User: The target is a bacterial polymerase nucleotidyl transferase domain-containing protein.

Target sequence: MDSRADIIEQLKIFRKNLEKRIHVDRVIFFGSRVSGGPGGDSDIDLIVVSEDFAGKRFRHRPLGFYDYWTLEYPVDFLCYTTEEFDKLKDQVTIVRNAVDTGVEIS

Starting binder: QFLLRLRKFLQEKLKNENPEDVKEFLKYIKSMLKNFQRSRRRIERRAAASGGGGSEEKTRRALRRLERLYMRQVKKQYKRFFNEKDDDDLLELQ

Here is the predicted structure of the unmutated complex.
């Protein structure tokens, strides 16, 4: 079982490789694996912010990202444009919760 | 097992959906399945390297947990592809 620090290091590699294809503004690791509470919920929750998602339907934005995914966990990619992210972080949303409690992957 | 359950789920849920949306969804699921198989193989290799009896039960539990997590993710993505309205889903993900 990987430690939280090990997961963060692997996510930095993911971001670095993703940056080869798109401009990446923010990557935020959040959810149960960050806040503790290992229970049965061990998916990785990841917010990706990029202007390059503009014009794409939300559900289509993470297509191709698994090419860079080497972690041995399922992942849920929540992909927002910068404008969407800025709007949602100021409202009572999952984005605001992720900003408040998550880990920035740089 | 997992692949059979996944096939059954997909056959039931996708039979009446728009073919273009089905095509895009299956592309995403196929990529996810590559990850599942990689993770499964790594668990199995660790068990083989460790050897011996008790580790077989631990391995079975780990594989069942992995299967549950991936099936849950498939169901989540199904809802996102076919039940979501983009703006409403963005606002309701809290």

All structures here, and all verdicts on binding, are computed rather than measured.

Would the F81M and E84D variant be a stronger or weaker candidate?

Expert: Weaker, the predictions suggest. M81 keeps phenylalanine's contacts with target R59 and adds H60, while D84 drops a marginal contact. However, binder Y28 leaves target P62 and L63, which may be the cost. Neither edit is kept.

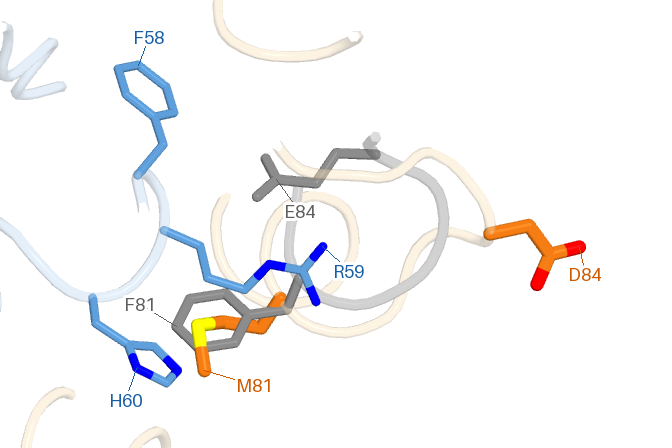
F81M and E84D near target F58, R59 and H60, with old side chains gray, new ones orange and target residues blue. Here and below, any dashes link polar atoms that lie close in one sampled model; the description keeps to bonds found in a majority of the models.

User: Is complex formation favoured or disfavoured by L66A?

Expert: Neither, as modelled. L66, in binder helix 3, only grazes target E72, so alanine has little to lose. The parent sequence stays.

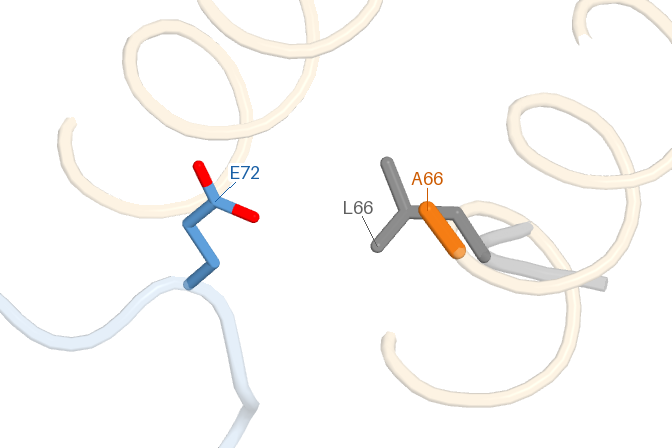
L66A near target E72.

User: Does D21E weaken binding?

Expert: No, it is predicted to strengthen it. In helix 2, glutamate keeps aspartate's salt bridge to target R59 and adds a hydrogen bond to H60, plausibly through its longer reach. D21E enters the parent sequence.

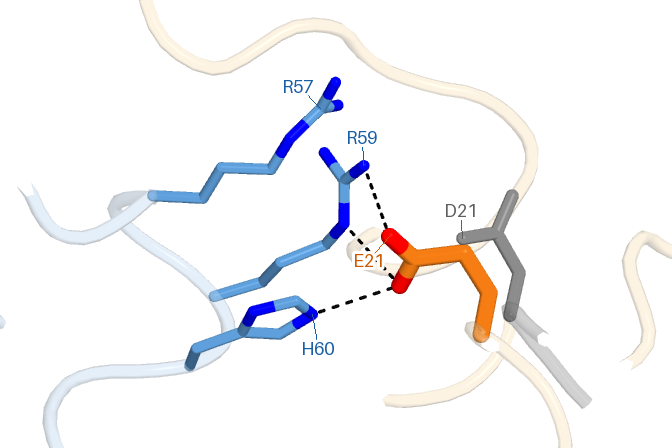
D21E near target R57, R59 and H60.

User: Would Y70H with F81W make a stronger or weaker candidate?

Expert: Stronger, by prediction. In helix 3, H70 keeps tyrosine's packing on target P74 but loses Y73. W81 lies against target R59 and H60 as phenylalanine does, and its broader ring may cover them better. The edits' contributions cannot be separated, and both are kept.

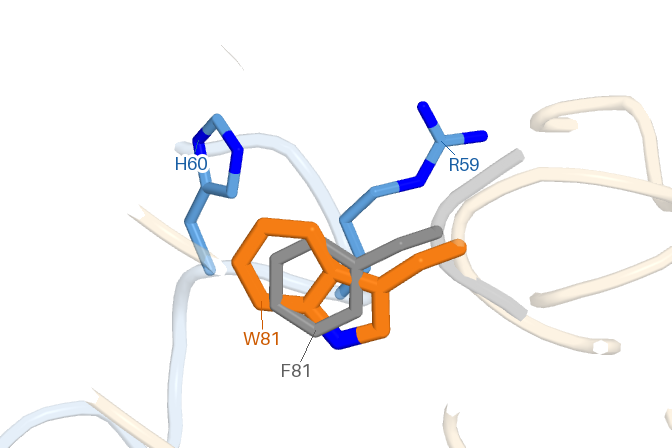
F81W near target R59 and H60.

User: Do R65A and W81Y favour the complex?

Expert: They strongly disfavour it in the model. Alanine removes R65's packing and salt bridge with target D41. Y81 still rests on target R59 and H60 and adds a hydrogen bond to R59's backbone. The lost charge pair is a plausible cause, though the smaller ring may contribute. Both are dropped.

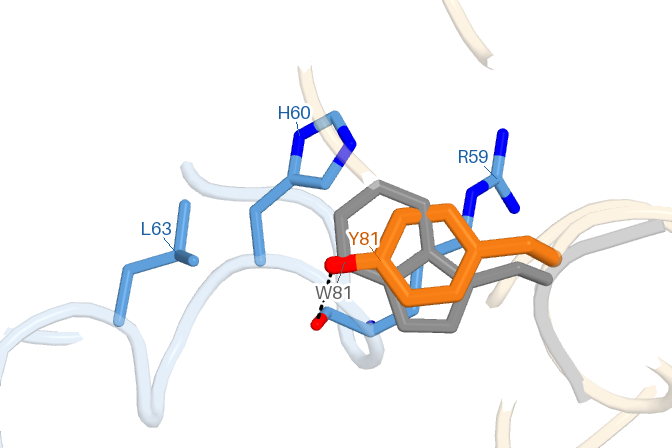
W81Y near target R59, H60 and L63.

User: Do E21I and R72L make this a weaker binder?

Expert: Yes, it is expected to be far weaker. Neither hydrophobic side chain can replace the hydrogen bonds from E21 to target H60 and from R72 to target D41's backbone. The pose shifts, and binder Y28 and M32 lose hydrophobic packing. The parent sequence stands.

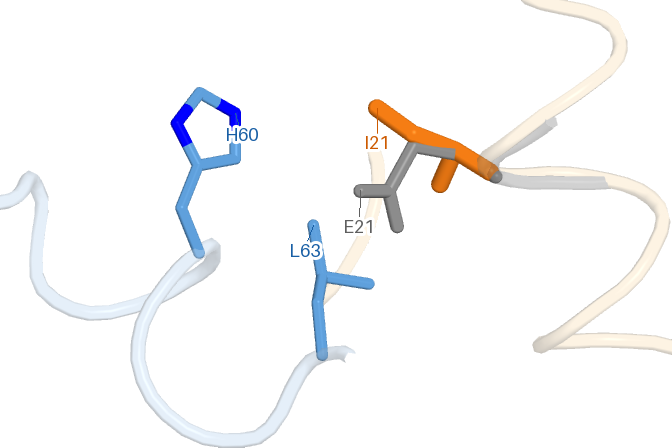
E21I near target H60 and L63, with the old binder laid onto the new pose.

User: Is the L69D candidate stronger or weaker?

Expert: Neither; it is computed to be about equivalent. Leucine packs on target D41, S42 and P74, whereas aspartate keeps P74 and hydrogen-bonds to S42. That bond may offset binder R68 and R72 losing their links to D41. The edit is not adopted.

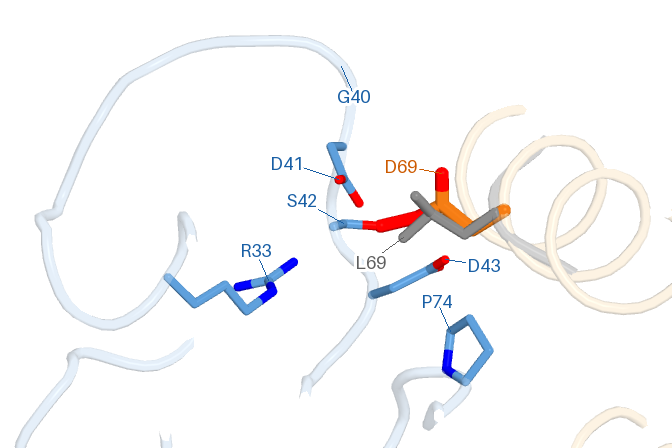
L69D near target D41, S42, D43 and P74.

User: Is the complex favoured or disfavoured by E24D with W81E?

Expert: Heavily disfavoured, according to the predictions. D24 packs more closely on target L63, but E81 scarcely reaches target R59 and H60, and binder E21 and Y28 lose contacts too. An opposite charge beside R59 seems a poor substitute for a broad ring, although E24D may share the blame. Neither is kept.

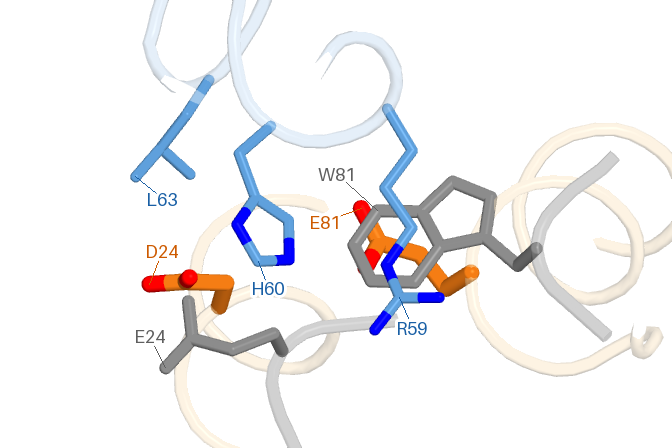
W81E and E24D near target R59, H60 and L63.

User: Do N35R and R72S weaken binding?

Expert: Yes, greatly, as predicted. In the parent sequence, N35 packs on target Y66 and hydrogen-bonds to L71's backbone, while R72 bonds to target D41's backbone. The variant has no reliable placement on the target, so its contacts cannot explain the result. Both edits are discarded.

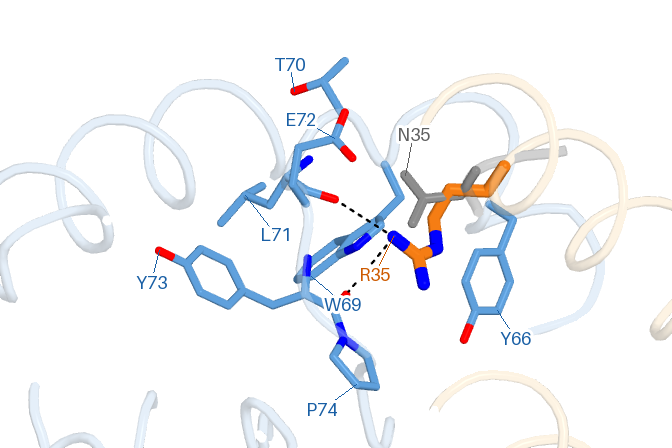
N35R near target Y66, W69, L71 and E72.

User: Would H70L give a stronger or weaker candidate?

Expert: A much weaker one, the model suggests. Leucine loses histidine's packing on target P74, and binder N35, R38 and S39 lose contacts along target W69 to E72. Both tyrosine and histidine reach P74, so a flat ring probably suits this proline. H70 stays.

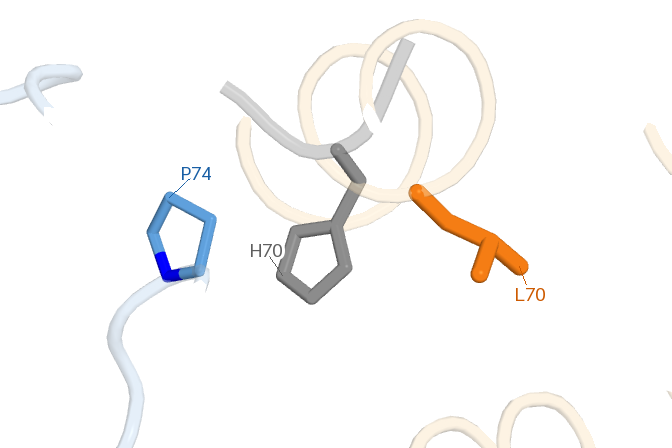
H70L near target P74.

User: Do R72K and L90I favour or disfavour the complex?

Expert: Neither, by prediction. In helix 4, I90 rests on target F58 just as leucine does. K72 loses the hydrogen bond to target D41, so that bond looks dispensable. Lysine does keep the positive charge, which may matter more beside this acidic loop. The parent sequence is unchanged.

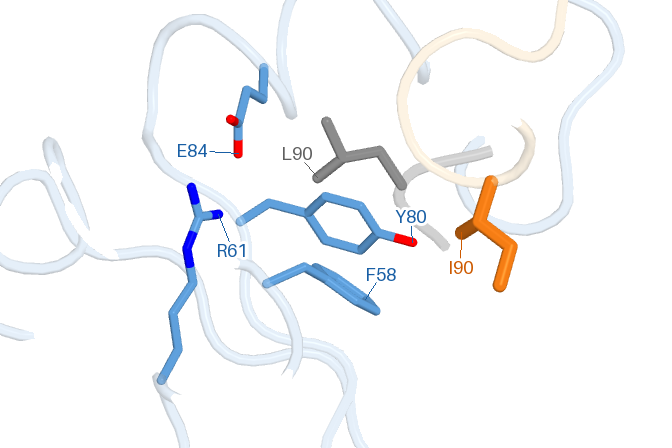
L90I near target F58, R61, Y80 and E84.

User: Do E24H and L93F make the binder weaker?

Expert: No, predicted binding is about the same. Histidine, like glutamate, only brushes target L63. F93 gives up leucine's packing on target T93, apparently a minor contact. Neither is carried forward.

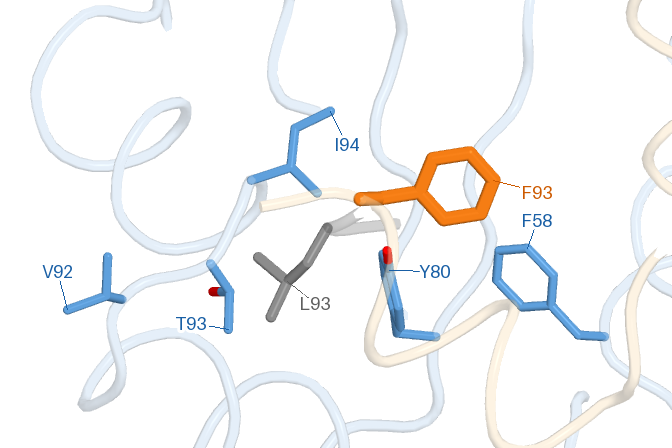
L93F near target V92, T93 and I94.

User: Would R72L with D89E be a stronger or weaker candidate?

Expert: Far weaker, as computed. L72 loses the bond to target D41, E89 loses aspartate's packing on target F58, and binder E21, N35 and R38 lose hydrogen bonds. Every candidate so far without a positive charge at binder position 72 fares badly, though each carries a second edit. Both edits are dropped.

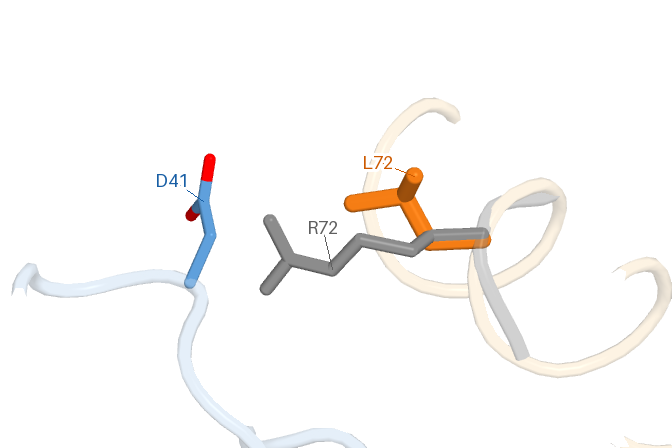
R72L near target D41, with the old binder laid onto the new pose.

User: Is complex formation favoured by Q73E and D89A?

Expert: It is predicted to be strongly disfavoured. Q73 hydrogen-bonds to target D43 and packs on P74 and D76. Glutamate loses these contacts and puts a negative charge near D43, probably causing repulsion. A89 also leaves target F58, so the cost may be shared. The parent sequence stands.

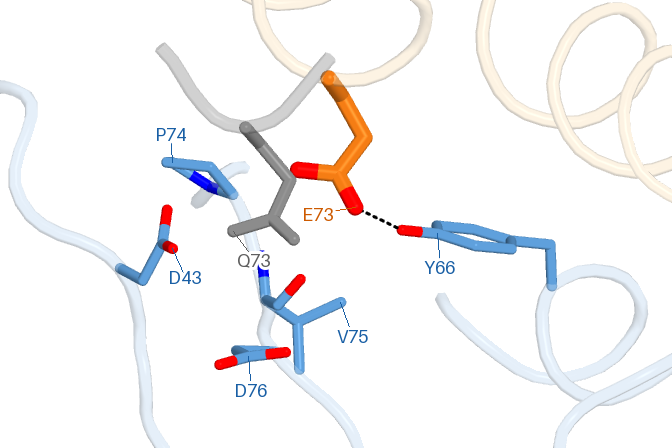
Q73E near target D43, P74 and D76.

User: Do R42K and E84A weaken binding?

Expert: No, modelled binding hardly changes. In helix 2, K42 still packs on target E72 but lacks arginine's salt bridge to it and hydrogen bond to T70's backbone, which suggests neither is essential. Binder E84, in a loop, has only a faint contact with target R59 to lose. Neither edit is adopted.

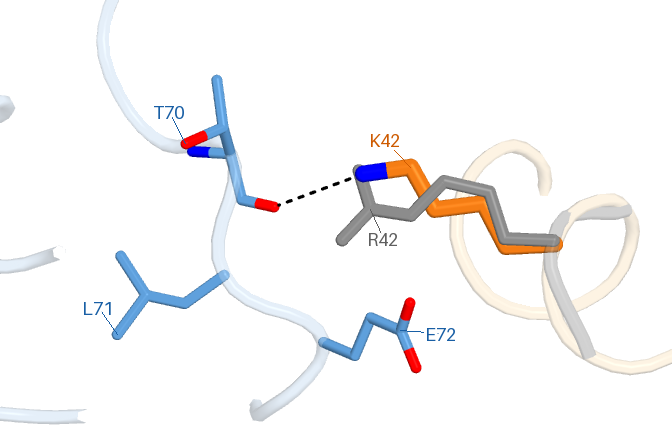
R42K near target T70, L71 and E72.

User: Would E24L with D88P make a stronger or weaker candidate?

Expert: Stronger, the predictions indicate. Where glutamate skims target L63, leucine packs on H60. Position 88 makes no lasting target contact with either residue, but binder D86 now packs on target F58 and R59, and binder D87 hydrogen-bonds to target Y80. Proline may steady the start of helix 4, though neither edit is tested alone. Both join the parent sequence.

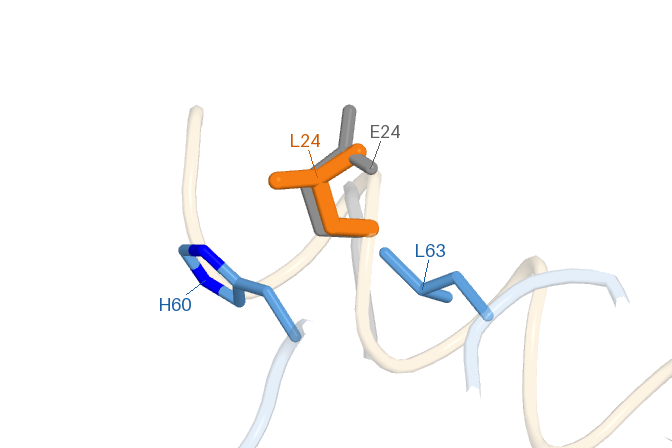
E24L near target H60 and L63.

User: Do D87S and L90N favour or disfavour the complex?

Expert: Neither; the prediction is about level. S87 loses the bond to target Y80 and most of its contact with F58, while N90 loses leucine's packing on target F58, Y80, E84 and L88. Binder D86 gains contacts nearby, but the contacts do not really explain so little change. Neither edit is kept.

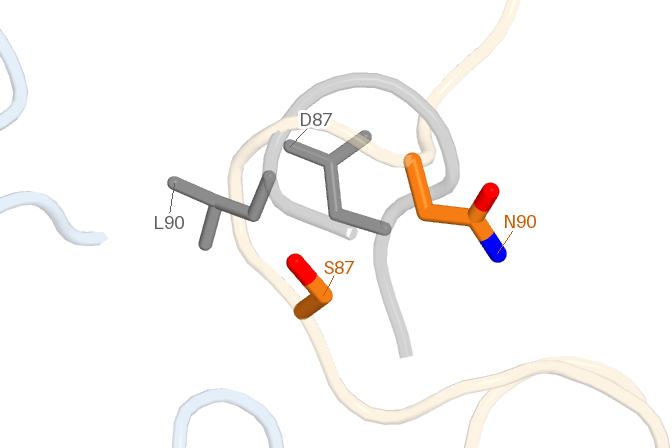
L90N and D87S, with the old binder laid onto the new pose and no target residue close enough to draw.

User: Which design is best overall, and what does this target want?

Expert: The best carries D21E, E24L, Y70H, F81W and D88P. It is predicted to bind far better than the start, with a confidently modelled interface.

Final binder: QFLLRLRKFLQEKLKNENPEEVKLFLKYIKSMLKNFQRSRRRIERRAAASGGGGSEEKTRRALRRLERLHMRQVKKQYKRWFNEKDDPDLLELQ

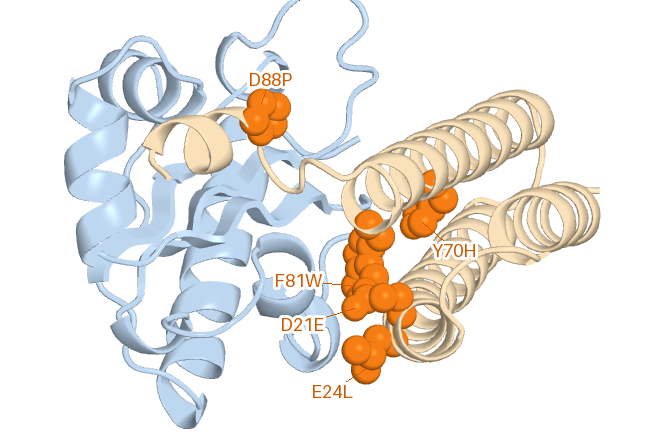
The final complex, with the target pale blue, the binder pale orange and side chains that differ from the start as orange spheres.

Binder helices 2 and 3 appear to carry the interface. The predictions most clearly favour glutamate at binder position 21, reaching target R59 and H60, and a ring such as histidine at 70, against target P74. Paired edits also point to tryptophan at 81 and leucine at 24 around target H60, with proline at binder position 88.

Facing the target's acidic D41, D43 and D76, the predictions favour positive side chains at binder positions 65 and 72 and a neutral hydrogen-bonding glutamine at 73. Binder Y28, M32 and N35 pack on the target's P62, L63 and Y66 patch and look worth preserving, although none is edited alone. Binder positions 42, 66, 69, 87, 90 and 93 tolerate the substitutions tried.

The predictions argue against leucine at binder position 70 and, less certainly because those edits come in pairs, against removing the charge at 65 or 72, replacing D89, or placing an acid at 73 or 81.